# Side-chain changes at a nanobody interface with a DUF4440 protein

The target was a DUF4440 domain-containing protein from Actinomycetes: MSTTEQQNTATDGPPAVQAIARITEAWANNDASAFASVFTEDATMILPGVYVKGREAIAEFMSKGYAGPYRGTRVTGTPVDVRVIGDDLTIVVTEGGVLMPGETEPDVSRRIKATWVVVRRGKSDWQLAAYHNAPAEQSA

The starting binder was a 112-residue nanobody (VHH): EVQLVESGGGLVQAGGSLRLSCVASGITIRNAFLAWYRQPPGNERDWVATIAGDYTNYADSVKGRFTVSRDNAKNTLYLQMNSLEPEDTATYYCWDFPYYIWGQGTLVTVSS

Here is the predicted structure of the unmutated complex.
Amino acid sequence: MSTTEQQNTATDGPPAVQAIARITEAWANNDASAFASVFTEDATMILPGVYVKGREAIAEFMSKGYAGPYRGTRVTGTPVDVRVIGDDLTIVVTEGGVLMPGETEPDVSRRIKATWVVVRRGKSDWQLAAYHNAPAEQSA
Amino acid sequence: EVQLVESGGGLVQAGGSLRLSCVASGITIRNAFLAWYRQPPGNERDWVATIAGDYTNYADSVKGRFTVSRDNAKNTLYLQMNSLEPEDTATYYCWDFPYYIWGQGTLVTVSS
Repeated sequence: MSTTEQQNTATDGPPAVQAIARITEAWANNDASAFASVFTEDATMILPGVYVKGREAIAEFMSKGYAGPYRGTRVTGTPVDVRVIGDDLTIVVTEGGVLMPGETEPDVSRRIKATWVVVRRGKSDWQLAAYHNAPAEQSA
Repeated sequence: EVQLVESGGGLVQAGGSLRLSCVASGITIRNAFLAWYRQPPGNERDWVATIAGDYTNYADSVKGRFTVSRDNAKNTLYLQMNSLEPEDTATYYCWDFPYYIWGQGTLVTVSS
């Protein structure tokens, strides 16, 4: 029997909630390898003006972010829509954003919405196949 | 419709100072997550400094020499660059999260 987290993960919530928790923890440690490990080997990550394909490329991209503007930051993502599509696929939309040290929620100007496509790769192994975010507010 | 426009670059001798400006439109800068980057000739863009609300952070190579700030009334981000070195020669860009918009850049040349 491993840690309480593994036991609770199997019973405590949908795969999207677990993927969000893993991303949030990796970011809090500014750990690009841990961040990328949430994704499938061939996953895509899309941000405004940015397209990254593959787990290794995602790790490289995030490593630059954690050595740069994301250094010392955390993130939050709150599910606002969850769609379970059969046994092996969950799509979730979150609202959240980057948190500066000491913040508990992102300022409205820094909020994003994101779609997470989470797929099952084993009995309890859920990974992020695609991630796509956009600003939560349209430009003025 | 979000735009960032940098200015204030130029030629300066080593040890000198410059202040760069980045005027924003389409976003309110007060609590925005903004950064300065620079691209030395023939190299990739490197992060320089970040500001969000009261939080600031700097790349190790510029810490103590550069200061990021903003003027909310003018919706403008600043980079005060002191004790400039030839290695600071680059095109300087401002950048925002979450729109990932870049300005056009302003060239800073530091001569020996």

The site consisted mostly of target loops, around Pro48, Gly68 to Arg71, Met100 and Asp107 to Arg111, with Val98, Ile112 and Pro135 contributed by strands. All three binder CDRs and part of the framework met this surface. Residues are numbered sequentially along each chain, not by an antibody scheme.

All structures and binding outcomes came from computational prediction, and none was measured in the laboratory. Each trial made one change to the incumbent, the best design so far, and was judged against it.

## CDR3 at the target's strands

The first trial made p.Pro98Phe in CDR3, where the proline rested against target Arg110, Ile112 and Pro135. Predicted binding moved sharply downward, and the starting design was retained. The variant could not be placed on the target with confidence, so no contacts were available to explain the result. A large, rigid ring may have been hard to accommodate here.

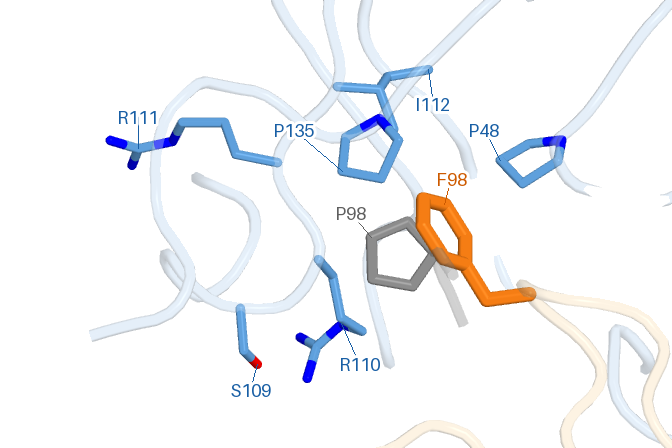
The p.Pro98Phe change, with the old side chain in gray, the new in orange, and target Pro48, Arg110, Ile112 and Pro135 among the residues in blue. The close-ups each come from a single predicted structure, whose polar contacts are dashed; a bond that most other predictions lack is treated as absent in the text.

Next, p.Phe97His replaced the neighboring ring, which lay against target Tyr70, Val98, Arg110 and Ile112. So edited, the binder was expected to bind more strongly, and it became the incumbent. Histidine still touched Tyr70 and Val98, gained a hydrogen bond to Tyr70, and withdrew from Arg110 and Ile112. The benefit may have come less from the new bond than from removing a bulky nonpolar ring beside the arginine.

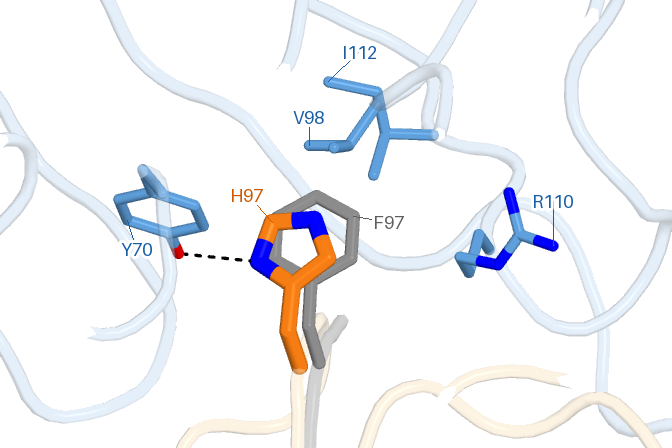
The p.Phe97His change among target Tyr70, Val98, Arg110 and Ile112.

## The binder's tyrosines and the target's loops

In CDR2, p.Tyr58Asp altered a residue whose backbone formed a hydrogen bond with target Arg71. Taken on its own, the change appeared binding-neutral in the model and was not kept. Aspartate preserved the bond, probably because a main-chain interaction asks little of the side chain.

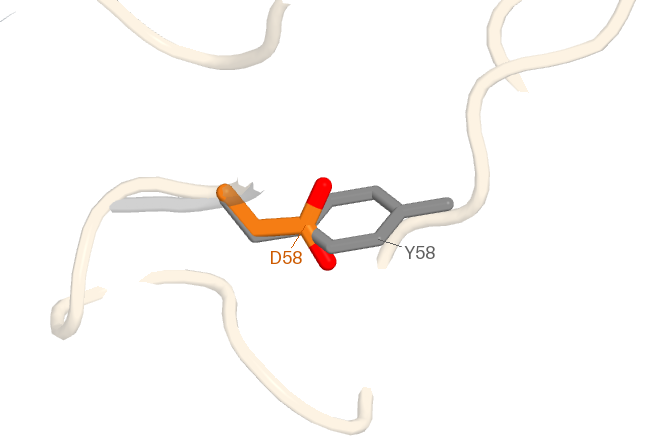
The p.Tyr58Asp change, with no target residue near enough to be drawn.

The change p.Tyr100Gly removed a CDR3 side chain that contacted target Leu47 and Pro48 and was hydrogen-bonded to Tyr70. The direction of predicted binding was upward, and Gly100 joined His97 in the incumbent. Glycine only grazed target Pro48, so the contacts did not explain the gain. Possibly, fitting the tyrosine ring had cost the loop more than its interactions returned.

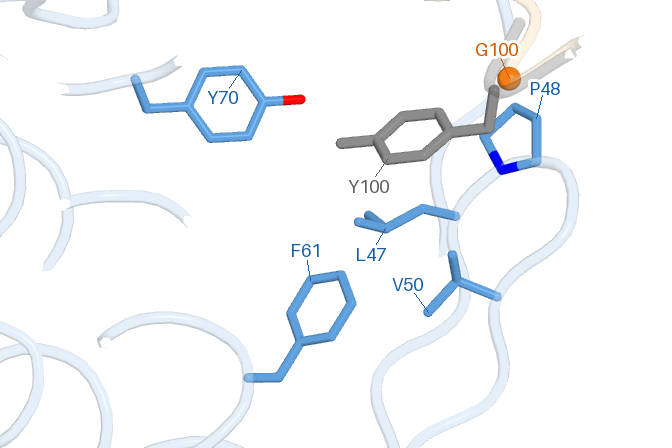
The p.Tyr100Gly change beside target Leu47, Pro48, Val50, Phe61 and Tyr70.

Back in CDR2, p.Tyr55Ile replaced a tyrosine that leaned on target Met100 and Pro101 and made a hydrogen bond to the backbone of Arg71. With this change the binder was predicted to bind less strongly, and Tyr55 stayed. Isoleucine reached only target Met100. Being shorter and without a hydroxyl, it presumably could not bridge the two target loops.

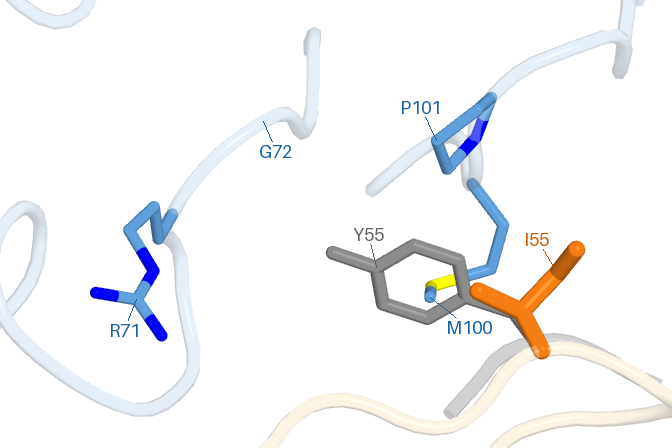
The p.Tyr55Ile change with target Arg71, Gly72, Met100 and Pro101.

## CDR1 and CDR2 around target Met100

In CDR1, p.Phe33Gln exchanged a ring nestled among target Pro69, Tyr70, Met100 and Arg110. By itself, the change appeared to disfavor modelled binding strongly, and it was discarded. Glutamine still met Met100 and Arg110 and formed a hydrogen bond to the Pro69 backbone, but packing against Pro69 and Tyr70 disappeared. So did a backbone hydrogen bond that the incumbent made between binder Glu1 and target Ala140. A polar bond seemed a poor substitute for a broad hydrophobic face in this setting.

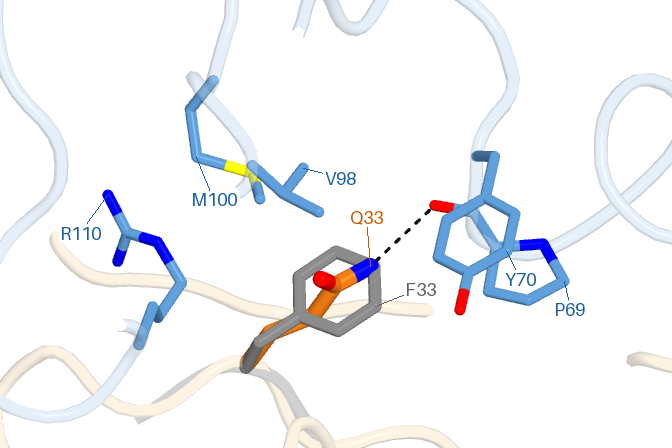
The p.Phe33Gln change among target Pro69, Tyr70, Val98, Met100 and Arg110.

With p.Tyr55Lys, lysine replaced the tyrosine linking the target's Arg71 backbone to Met100 and Pro101. Computed binding went steeply downward, and the incumbent stood. Like isoleucine, lysine touched only target Met100, and the binder's Glu1 bond was also lost. The missing bridge was again a likely cause, perhaps aggravated by a positive charge near target Arg71.

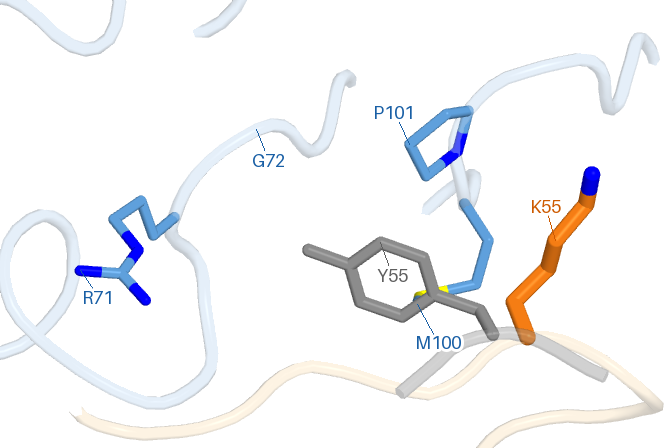
The p.Tyr55Lys change with target Arg71, Gly72, Met100 and Pro101.

## CDR3 beside target Arg110

The change p.Pro98Trp put the largest side chain where proline met target Arg110, Ile112 and Pro135. The resulting binder was expected to bind far less strongly and was set aside. Tryptophan spread across target Ser109, Arg110, Arg111 and Pro135. Meanwhile binder His97 left target Val98, binder Tyr99 lost its hydrogen bond to the target's Glu137 backbone, and the Glu1 bond disappeared. This suggested that the ring displaced the surrounding loop, consistent with the phenylalanine result.

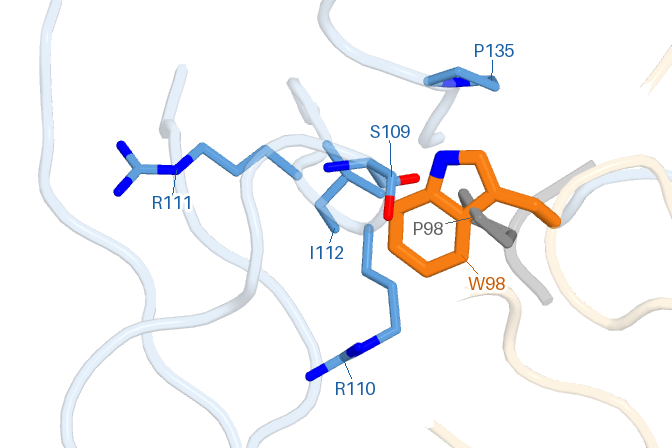
The p.Pro98Trp change against target Ser109 to Ile112 and Pro135.

One position earlier, p.His97Trp replaced the histidine that bonded to target Tyr70 and lay against it and Val98. In isolation, the change appeared to disfavor predicted binding, so His97 remained. Tryptophan touched target Tyr70, Gly97, Val98, Arg110 and Ile112 but made no hydrogen bond. Binder Pro98 lost contact with target Arg110, and the Glu1 bond was absent. As with the original phenylalanine, a large ring reaching toward Arg110 and Ile112 may have crowded the site.

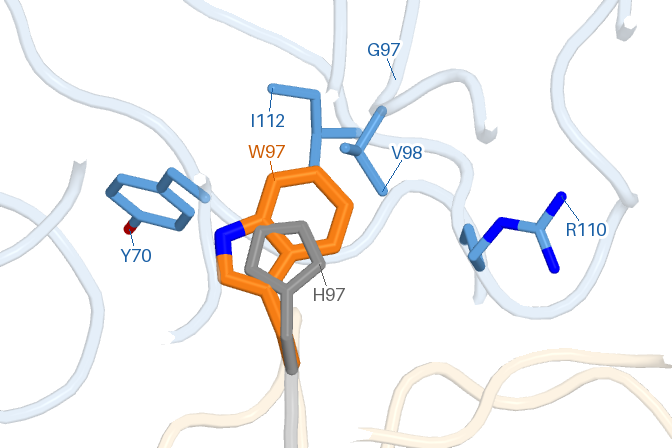
The p.His97Trp change among target Tyr70, Gly97, Val98, Arg110 and Ile112.

## Positions facing target Arg71 and Pro48

The change p.Tyr58Leu introduced an aliphatic side chain at the CDR2 residue whose backbone bonded to target Arg71. Predicted binding showed no clear movement, and the incumbent was unchanged. Leucine kept the backbone bond, as aspartate had. The binder's Glu1 bond vanished here without evident cost, which argued against blaming it for the earlier declines.

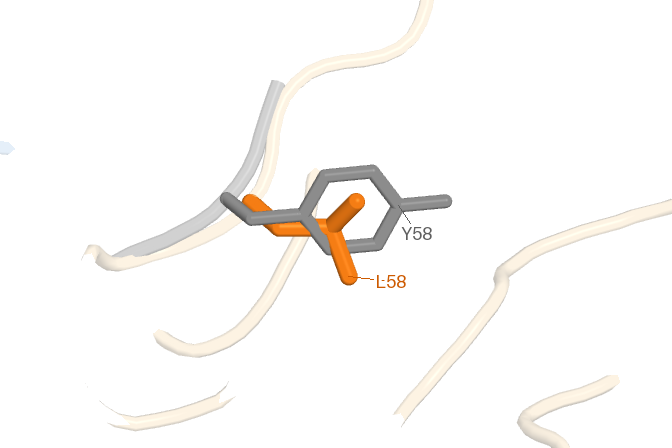
The p.Tyr58Leu change, with no target residue within drawing distance.

In CDR3, p.Gly100Met restored a side chain where glycine had only brushed target Pro48. Edited this way, the binder was predicted to bind about as strongly, and glycine was retained. The methionine settled against Pro48, binder Trp95 gained contact with target Tyr70, and the Glu1 bond was lost. A flexible chain apparently fitted where tyrosine had been unfavorable, although its added packing brought no net benefit.

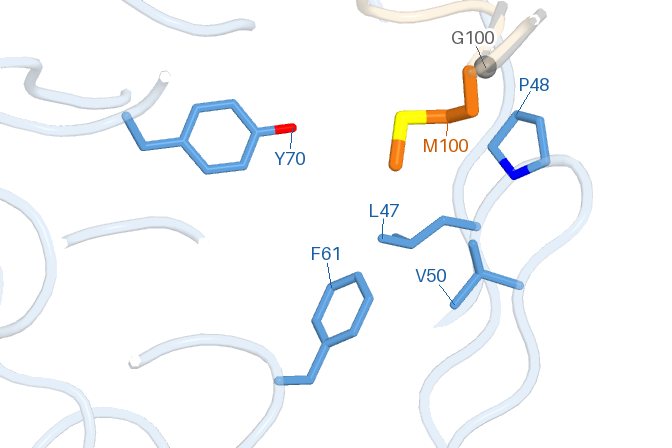
The p.Gly100Met change beside target Leu47, Pro48, Val50, Phe61 and Tyr70.

## CDR3 between target Pro135 and Tyr70

The next trial made p.Pro98Leu, again replacing the proline that sat against target Arg110, Ile112 and Pro135. Taken alone, it appeared to favor computed binding, and Leu98 entered the incumbent alongside His97 and Gly100. Leucine kept Arg110 and Pro135 but not Ile112, while binder His97 left target Val98 and the Glu1 bond was lost. These contacts offered no direct explanation. Leucine may have relaxed proline's backbone constraint while supplying a nonpolar surface more adaptable than an aromatic ring.

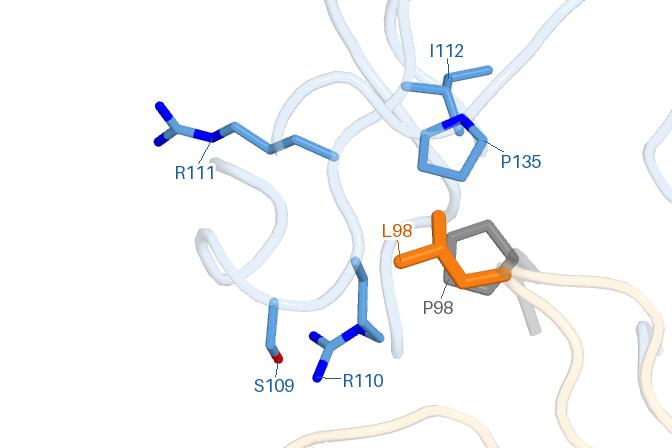
The p.Pro98Leu change against target Ser109 to Ile112 and Pro135.

On this background, p.His97Pro removed a histidine whose packing and hydrogen bond now involved only target Tyr70. The direction of predicted binding was essentially flat, and His97 was kept. Proline made only glancing contact with target Pro48 and Tyr70, and binder Phe33 lost a contact with target Val98. The hydrogen bond therefore seemed dispensable, supporting the view that modest size mattered more at this position.

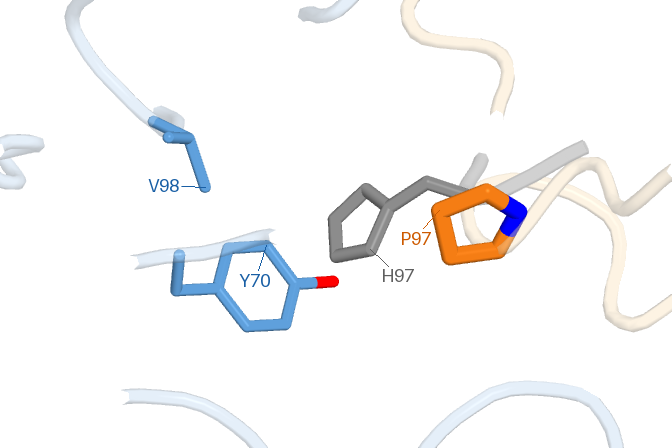
The p.His97Pro change near target Tyr70 and Val98.

## Polar contacts with the target's loops

The change p.Tyr58Ser shortened the CDR2 residue that held target Arg71 through its backbone. The altered binder was expected to bind about as strongly and was not adopted. The bond persisted, binder Ala52 gained contact with target Arg110, and binder Lys63 came near the like charge of target Arg71. With acidic, aliphatic and small polar replacements all tolerated, position 58 appeared to act through its main chain.

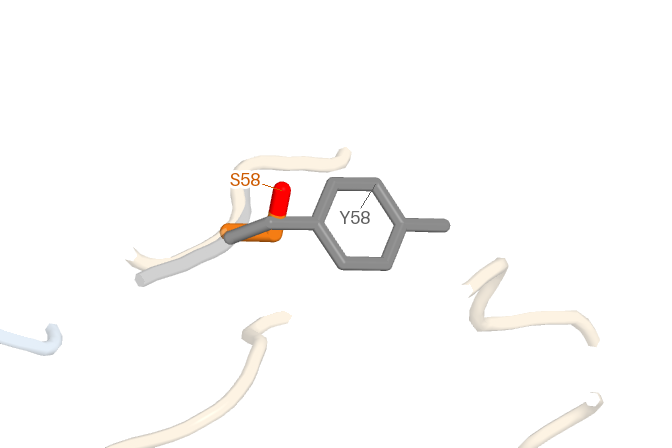
The p.Tyr58Ser change, with no target residue close enough to appear.

With p.His97Asp, an acid replaced the histidine that touched and bonded to target Tyr70. On its own, the change appeared neutral for modelled binding, and the incumbent stood. Aspartate reproduced both interactions with Tyr70. Its charge brought no evident advantage, and its compactness probably explained why it was tolerated.

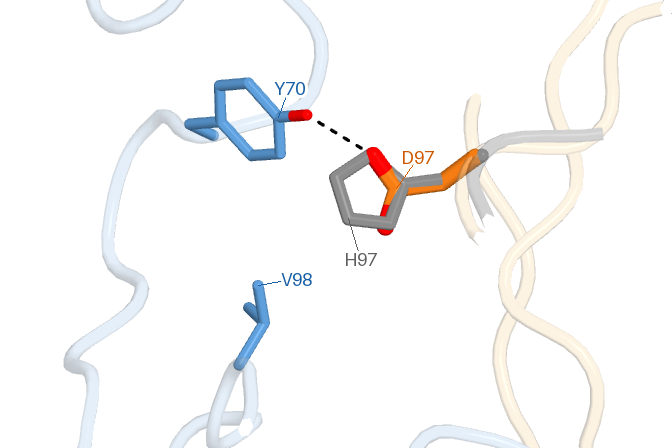
The p.His97Asp change near target Tyr70 and Val98.

The change p.Gly100Asn added an amide where glycine lightly touched target Pro48 and Gly49. Predicted binding moved neither clearly up nor down, and Gly100 remained. Asparagine lay against Pro48 and formed a hydrogen bond to its backbone. That bond may merely have replaced one with water, leaving the extra contact as unproductive as methionine's.

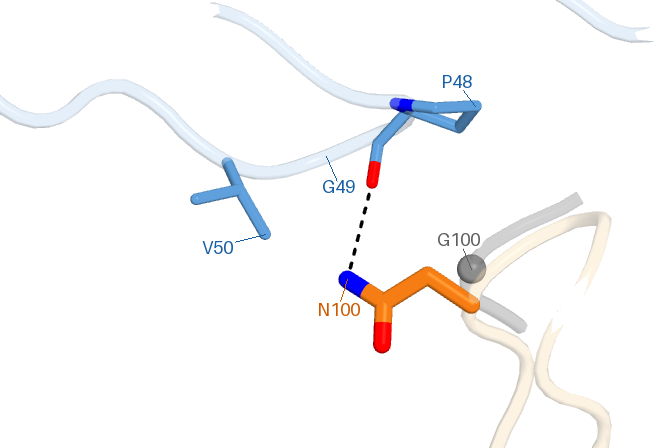
The p.Gly100Asn change beside target Pro48, Gly49 and Val50.

## The interface as a whole

The best design carried p.Phe97His, p.Pro98Leu and p.Tyr100Gly: EVQLVESGGGLVQAGGSLRLSCVASGITIRNAFLAWYRQPPGNERDWVATIAGDYTNYADSVKGRFTVSRDNAKNTLYLQMNSLEPEDTATYYCWDHLYGIWGQGTLVTVSS

Its predicted binding was far better than that of the starting nanobody, and its interface was modelled with confidence. All three retained changes lay in CDR3.

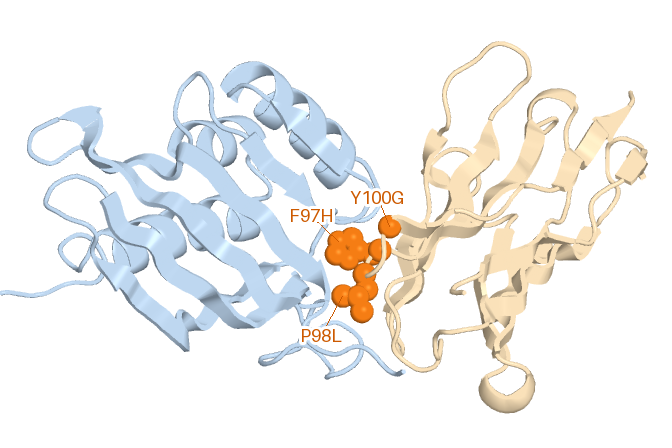
The final complex, with the target in pale blue, the binder in pale orange and the side chains that differ from the start as orange spheres.

The predictions favored aromatic residues around target Met100: binder Phe33 for hydrophobic packing, and Tyr55 for a ring and hydroxyl that reached two loops. Binder Asn31, Tyr37, Trp47, Ala52, Trp95 and Tyr99 also contacted the target, but their preferences went untested. Position 58 supplied a backbone bond and accepted every side chain tried.

In CDR3, the predictions favored a compact residue at 97, where proline and aspartate roughly matched histidine, and the aliphatic leucine at 98. Glycine sufficed at 100, with methionine and asparagine about equal. They argued against replacing Phe33 with glutamine or Tyr55 with isoleucine or lysine, and against large aromatic rings at binder positions 97, 98 and 100, even where those rings touched more of the target.